Tuning an antibody against the Pescadillo BRCT domain

The starting design is an antibody Fv that sits across helices and loops of the BRCT domain of the Leishmania major Pescadillo homolog. Nothing here is measured in a lab: structures and outcomes alike are computed.

Target: KVRELFRGLTFFISREVPAKHFALVINACGGRVATDYVPSNITHVVVDRPALPPGMKKHDQLEYVQPQYIFDCLNARLVLPVTGYRI

Starting design: VH: EVQLVESGGGLVQPGGSLRLSCAASGFTFSNYYMNWVRQAPGKGLEWVGEIDIKQHDYTTHYAESVKGRFTISRDDSKNSLYLQMNSLKTEDTAVYYCARDVPGVVEEITPDLYVGPWGQGTTVTVSS VL: DIVMTQTPLSLSVTPGQPASISCKSSQSLLLFGVFNLLNWVLQKPGQSPQRLIYEASRRVSGVPDRFSGSGSGTDFTLKISRVEAEDVGVYYCMQSYGNSTFGQGTKLEIK

Predicted starting complex, target first:
Amino acid sequence: KVRELFRGLTFFISREVPAKHFALVINACGGRVATDYVPSNITHVVVDRPALPPGMKKHDQLEYVQPQYIFDCLNARLVLPVTGYRI
Amino acid sequence: EVQLVESGGGLVQPGGSLRLSCAASGFTFSNYYMNWVRQAPGKGLEWVGEIDIKQHDYTTHYAESVKGRFTISRDDSKNSLYLQMNSLKTEDTAVYYCARDVPGVVEEITPDLYVGPWGQGTTVTVSS
Amino acid sequence: DIVMTQTPLSLSVTPGQPASISCKSSQSLLLFGVFNLLNWVLQKPGQSPQRLIYEASRRVSGVPDRFSGSGSGTDFTLKISRVEAEDVGVYYCMQSYGNSTFGQGTKLEIK
């Protein structure tokens, strides 16, 4: 059940995020982790900064969230609203 | 079938250098963290270090026993992992294994194996 | 570094009897309250190591169901319900929460 929590979601993990644990968790919960920042292929971008990294153009169709979002979704066993986690 | 084949082991004097290679096949090598693990004669397994994928700038981490002396690198175009060993000591004598770790990116048809398999190993002997 | 302590270090078992190996870590291996990043590895005589169990309790494909892993946080156990001759070798627990570290190994022999 938790292993399908992120089914249908594709995450791009920003360079400053500790990628190994987050990639493992996303994969174990049925999500995908994108190779490249290609907005048409992504639903969420995980960023651990007050602003987007240099050279990363913001796209309205993507959710830009703090790493805490992933942790809290797991603890709740639910894909939470992104309000409060947005950067 | 996933395969890892280590090579480059041999006899070397203390203070010397040696470069090990690991040839990978049967999976998308560039998507995975890779590890080196060693086993001294008659002893247990000891993690040596890891290397991340290109998307994370090939970041590496090392065991304290080898930090500053060993360098892990990879060539994704050749499906190859490397271990450059410098300033070798007699306690570096071991069989060295490469091992596939977890993926850093996930393909849709990815098997559920996150850690492993291991290669057959290559032997390094550091002796005067 | 996370220290992994195995007990016993050596185990001699009559064929068909159960075996149990304990592994304790110096820190919790429970990631995000859900995933225990603890593996069990077997090295048979003259062979390279092979993984048996990941996430504390999940068997790698092809591993017989007589092998079971349990535990959470800092305390983990590998059980073999009925030991067979092919099970001889050295068993290691290995954490993948931080920089990987191994227990000392438990040598399993047949009486």

Numbering is sequential along each chain. Binder residues are labelled heavy or light, and unlabelled residues belong to the target.

Heavy E50 and D101 form salt bridges with target K20, while heavy Y33 and V102 rest against it. Heavy D57 pairs with target R15, and heavy V106 in CDR-H3 bonds backbone to backbone with target V33. CDR-L1 covers a hydrophobic patch around target V25, F71 and L74. Each candidate is built on the best design so far, the parent, and compared with it.

The first candidate combines light F32T and light R58N, and the predicted verdict is strongly destabilizing for binding. In CDR-L1, threonine keeps the phenylalanine's contacts with target F71 and L74 but loses F22 and V25. In CDR-L2, asparagine removes a like charge beside target R3, along with most of the packing there. A polar group on an oily patch may be costly, but either mutation could be responsible.

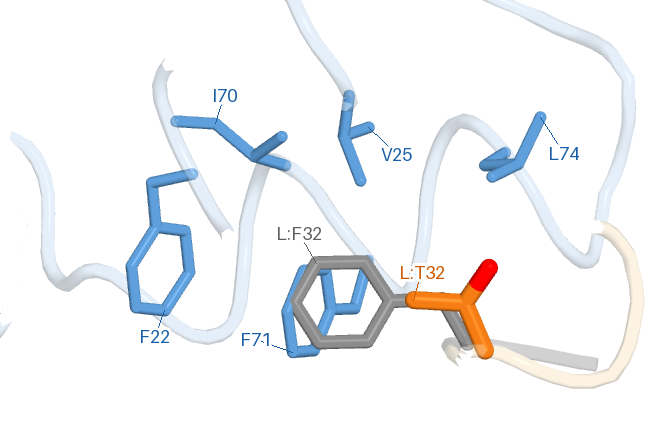
Light F32T beside target F22, V25, F71 and L74, with the old side chain gray, the new one orange and target residues blue. Dashes in these pictures mark polar contacts in a single prediction; the text goes by what most predictions agree on, which may be fewer bonds.

For the binder in complex with the target, heavy T110N is predicted to enhance affinity. The CDR-H3 threonine has no steady contact, whereas the asparagine hydrogen bonds through its backbone to target N27. Since the main chain makes the bond, the benefit may come from how the loop settles. This candidate becomes the parent.

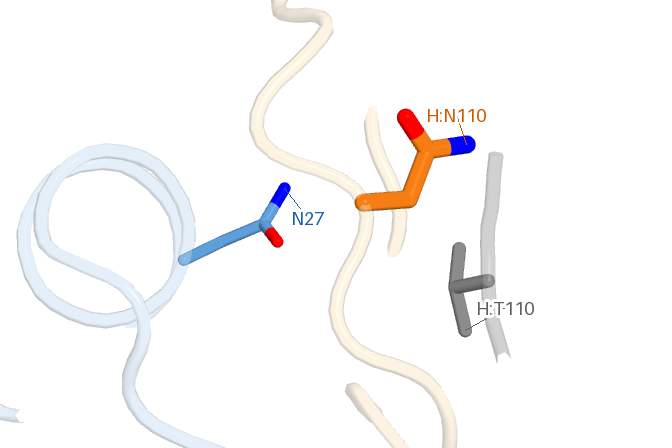
Heavy T110N near target N27, with the old binder laid onto the new pose.

Heavy E107W leaves the modelled hold on the target looser than the parent's. This CDR-H3 position keeps its backbone bond to target R32, and the new ring lies against that arginine. However, heavy N110 loses its bond to target N27, which may outweigh the added packing.

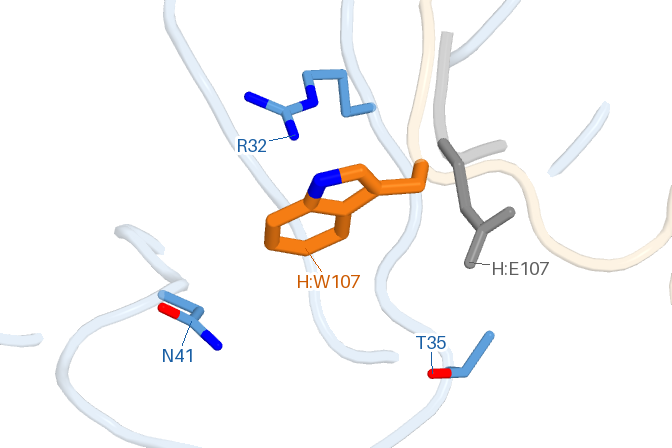
Heavy E107W with target R32, T35 and N41.

With heavy E108S in place, the binder is expected to bind more loosely. The glutamate only grazes target N27, and serine finds no lasting partner. Nearby, heavy P111 gains contact with target N27, but heavy N110 loses its bond there and heavy V106 stops packing against target R32 and V33. A residue with little direct contact apparently helps position its neighbours.

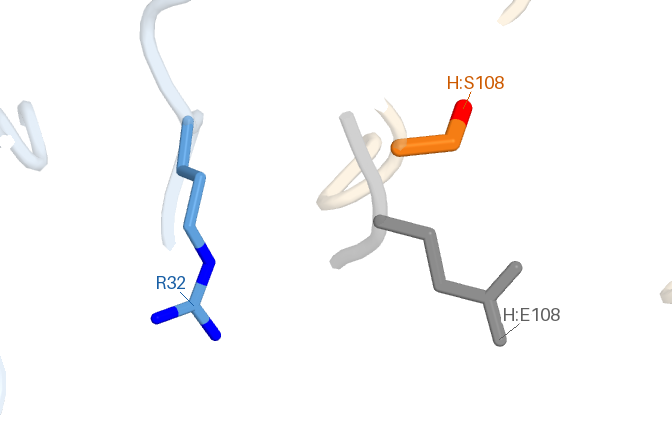
Heavy E108S beside target R32.

What heavy E107F does to predicted binding is weaken it sharply. The backbone bond to target R32 survives, and heavy V105 picks up target V33. Yet heavy V106 loses its packing against target R32 and V33, and the heavy N110 bond goes again. Both aromatic replacements seem to unsettle the loop.

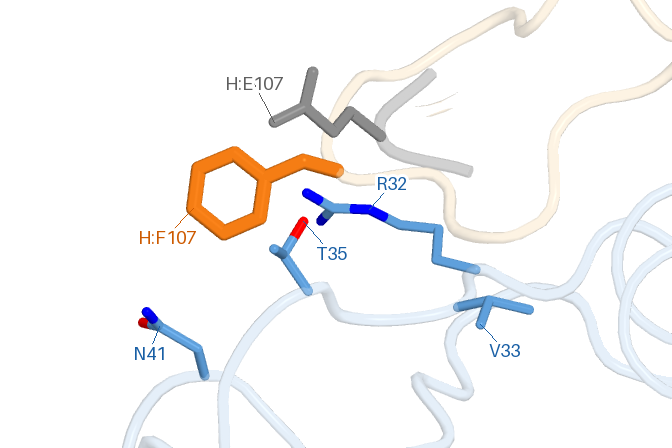
Heavy E107F among target R32, V33, T35 and N41.

The computed call for light Y97D is affinity-reducing. In CDR-L3, the tyrosine leans on target H21 and bonds to it through the backbone. Aspartate keeps that bond and adds another but gives up the packing, suggesting that covering this histidine is worth more than an extra polar contact.

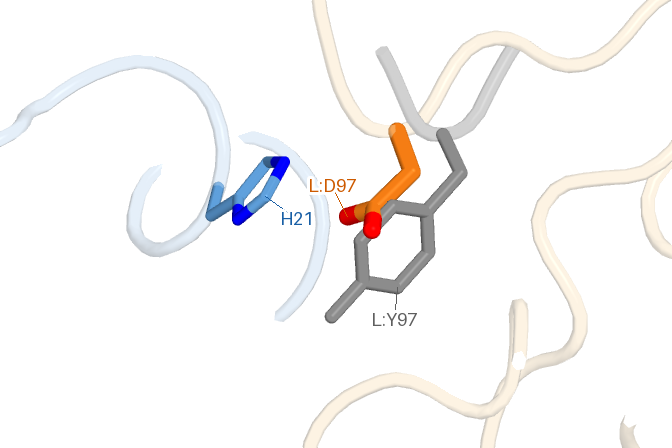
Light Y97D next to target H21.

For heavy Y33F, E107T and I109S together, the predicted verdict is a large loss of binding. In CDR-H1, phenylalanine still touches target K20 but lacks the hydroxyl to bond with its backbone. Heavy T107 loses the bond to target R32, and heavy S109 gives up packing against target G30. Heavy V106 packing and the heavy N110 bond also disappear, so no single loss can take the blame.

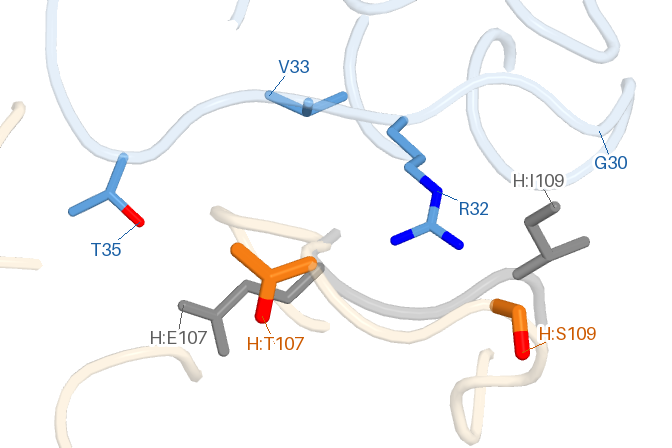
Heavy E107T and I109S with target G30, R32, V33 and T35.

In the modelled complex, the combination of heavy Y33R, D112N and L113V greatly reduces affinity. Arginine puts a positive charge beside target K20, and the salt bridges from heavy E50 and D101 vanish, although the backbones of light S96 and G98 now bond to the lysine. In CDR-H3, heavy N112 loses a faint touch on target N27, and the shorter valine keeps target L24 but not N27 or A28. Charge repulsion is a plausible cause, though it is not tested alone.

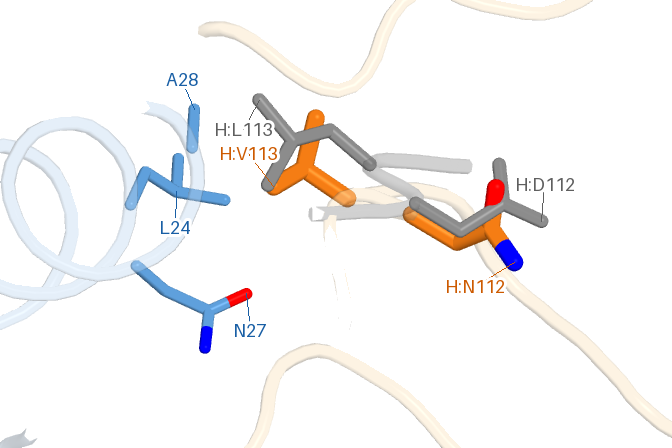
Heavy L113V and D112N near target L24, N27 and A28.

Heavy I109P with light F32V leaves the predicted hold tighter. Where isoleucine meets only target G30, proline spans G30, G31 and R32. Heavy E108 gains a salt bridge to target R32, while heavy L113 lets go of target A28. Proline may fix the loop in a useful shape, though the credit belongs to the pair. Valine keeps just target F71 and L74, as threonine does at this position, so losing F22 and V25 can be tolerated. Both mutations join the parent.

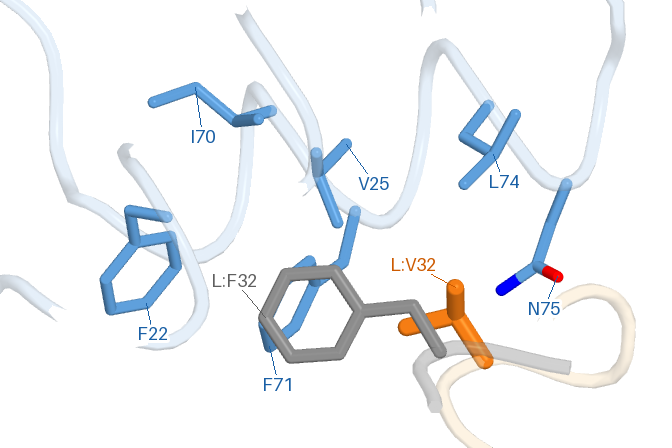
Light F32V with target F22, V25, F71 and L74.

Once heavy G104W is introduced, the binder is predicted to bind more loosely. The CDR-H3 glycine hardly reaches target A23 and V33, while tryptophan presses against I13, A19 and V33. But heavy V106 loses its backbone pairing with target V33 and its packing against R32 and V33. The bulky ring probably pushes the loop out of place.

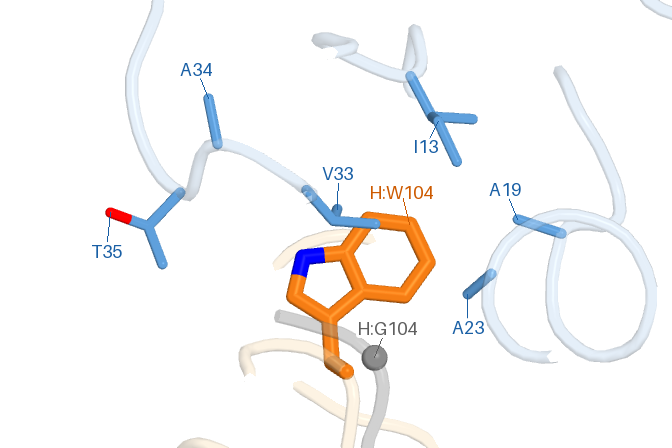
Heavy G104W among target I13, A19, A23 and V33.

The expected effect of heavy V105P with light Y97T is to weaken binding greatly. Proline adds target A34 to the existing T35 contact, and heavy G104 and L113 also gain contacts. Against that, heavy V106 loses packing and heavy E107 loses its bond to target R32. Threonine, meanwhile, scarcely reaches target H21, which tyrosine both covers and bonds to. Either site could account for the drop.

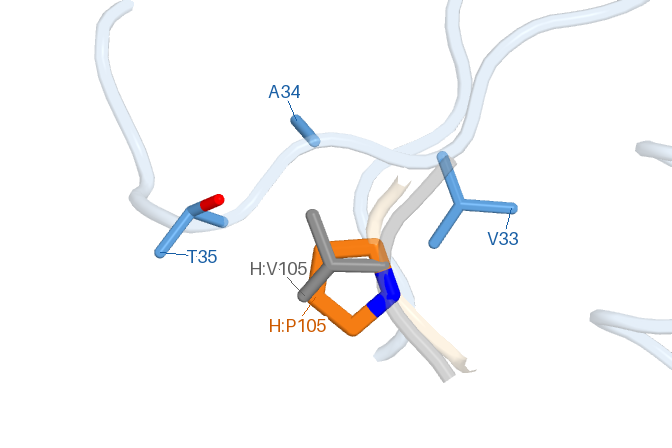
Heavy V105P beside target V33, A34 and T35.

Heavy H56R, heavy N110S and light V34Y are together computed to be affinity-enhancing. In CDR-H2, arginine keeps the histidine's contact with target A19 and adds hydrogen bonds to the backbone of I13, S14 and V17, a natural job for a long side chain rich in donors. In CDR-L1, tyrosine extends the valine's contact with target L74 to V2 and R77. Serine preserves the backbone bond to target N27. All three enter the parent, their separate contributions unknown.

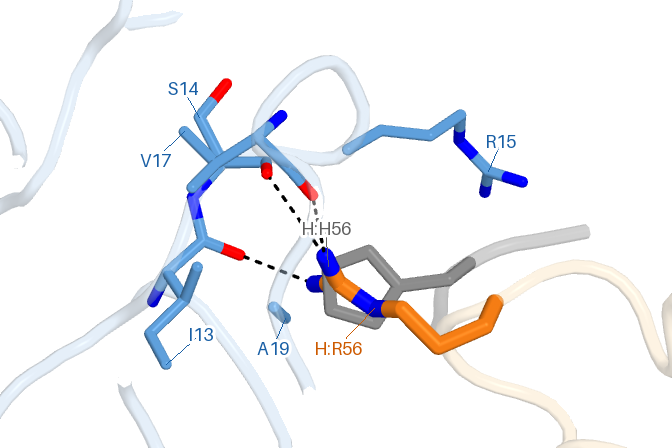
Heavy H56R with target I13, S14, R15, V17 and A19.

For light L31Y, the predicted verdict is strongly destabilizing for binding. The parent's CDR-L1 leucine touches target H21, and tyrosine also reaches V25 and F71. Heavy R56 gains contact with target R15, but light F35 leaves target C29 and light Y97 stops packing against target H21. The larger ring seems to crowd its neighbours.

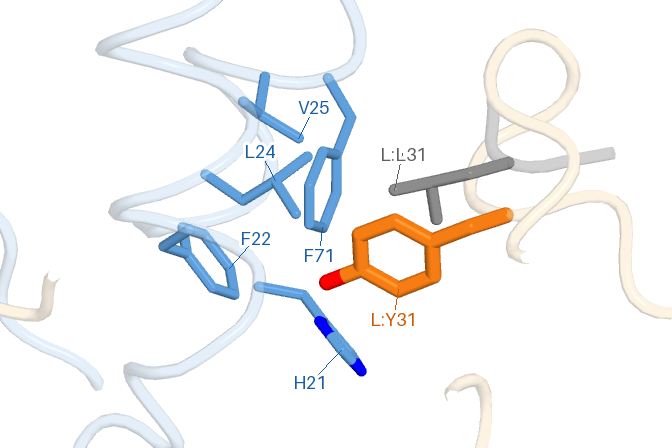
Light L31Y among target H21, F22, L24, V25 and F71.

In complex with the target, the candidate with heavy E108D, heavy S110H and light L31Y has much lower predicted affinity. The shorter aspartate loses the salt bridge to target R32, while histidine retains the backbone bond to N27. Tyrosine adds target V25, but light F35 again leaves target C29, and light Y97 loses both its bond and its packing with target H21. That fits the crowding idea, and the missing bridge may contribute.

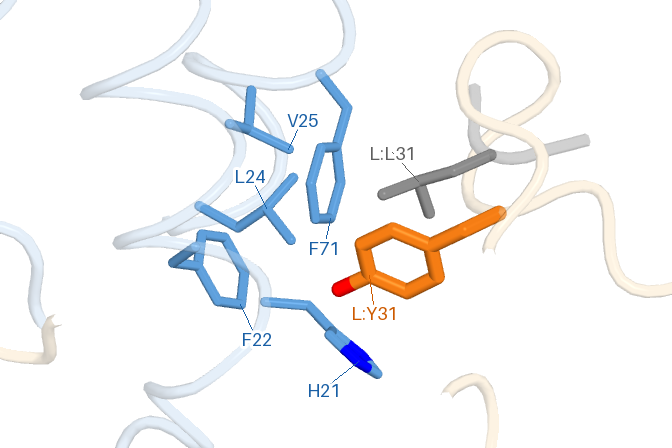
Light L31Y in this combination, with target H21, F22, L24, V25 and F71.

Heavy V106D with heavy E107W leaves the modelled hold looser. Aspartate keeps the backbone pairing with target V33 and forms a salt bridge to R32, but sacrifices the valine's packing against N27, R32 and V33. Tryptophan touches target N27 instead of bonding to R32, and heavy S110 loses its backbone bond. The new charge pair apparently cannot repay these losses.

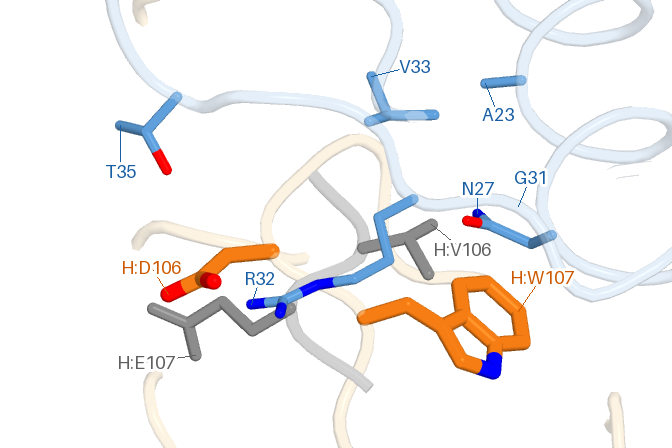
Heavy V106D and E107W near target N27, G31, R32 and V33.

With heavy P109Y and light L31T, the binder is expected to bind far more loosely. In the parent, the proline lies along target G30, G31 and R32, and the leucine meets H21. The candidate cannot be placed reliably on the target, so there are no new contacts to explain the result.

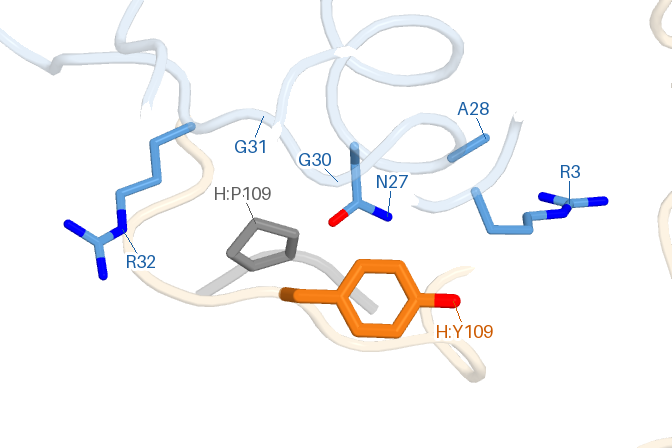
Heavy P109Y with target N27, A28, G30, G31 and R32.

What heavy V106I, heavy S110D and light Y34R do to predicted binding is weaken it. Isoleucine keeps the valine's contacts and adds target A23, and aspartate maintains the backbone bond to N27. Arginine retains target L74 but loses the tyrosine's packing against V2 and R77, bringing a like charge near the latter. Light F35 also leaves target C29. Repulsion is a reasonable suspect, though the other mutations may matter.

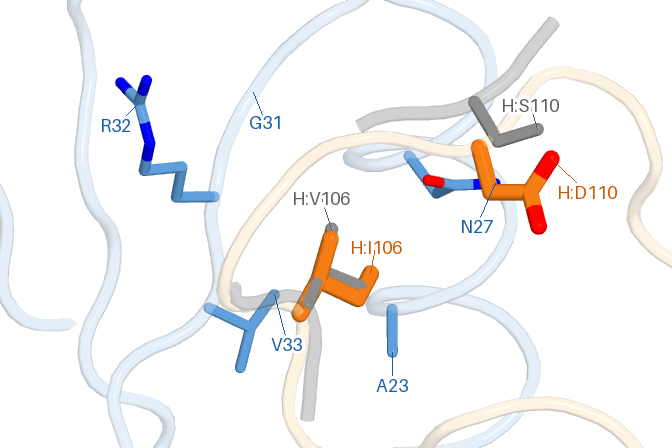
Heavy V106I and S110D beside target A23, N27, R32 and V33.

The best design overall carries heavy H56R, I109P and T110S (by way of asparagine), plus light F32V and V34Y. Its interface is modelled with confidence, and its predicted binding is far better than that of the starting design.

Final design: VH: EVQLVESGGGLVQPGGSLRLSCAASGFTFSNYYMNWVRQAPGKGLEWVGEIDIKQRDYTTHYAESVKGRFTISRDDSKNSLYLQMNSLKTEDTAVYYCARDVPGVVEEPSPDLYVGPWGQGTTVTVSS VL: DIVMTQTPLSLSVTPGQPASISCKSSQSLLLVGYFNLLNWVLQKPGQSPQRLIYEASRRVSGVPDRFSGSGSGTDFTLKISRVEAEDVGVYYCMQSYGNSTFGQGTKLEIK

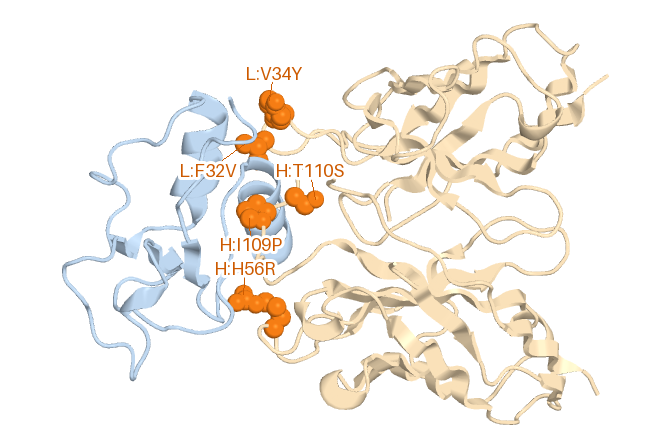
The whole final complex, with the target pale blue, the binder pale orange and side chains that differ from the start as orange spheres.

The predictions favor acids at heavy 50 and 101 around target K20, with tyrosine at heavy 33, and further salt bridges from heavy D57 to target R15 and heavy E108 to target R32. They favor a CDR-H3 that lies closely along target N27 to V33, with glycine at heavy 104, valine at 106, glutamate at 107 and a backbone bond from 110. Proline at heavy 109 and arginine at heavy 56 suit this surface, though both are supported only in combination. The same caveat applies to valine at light 32 and tyrosine at light 34 over the hydrophobic patch. Target H21 is best served by leucine at light 31 and tyrosine at light 97.

The predictions argue against new positive charges beside target K20 or R77, shorter side chains at heavy 108, and aromatic rings at heavy 104, heavy 107 or light 31. On this target, a side chain that gains contacts of its own often does so at the expense of its neighbours.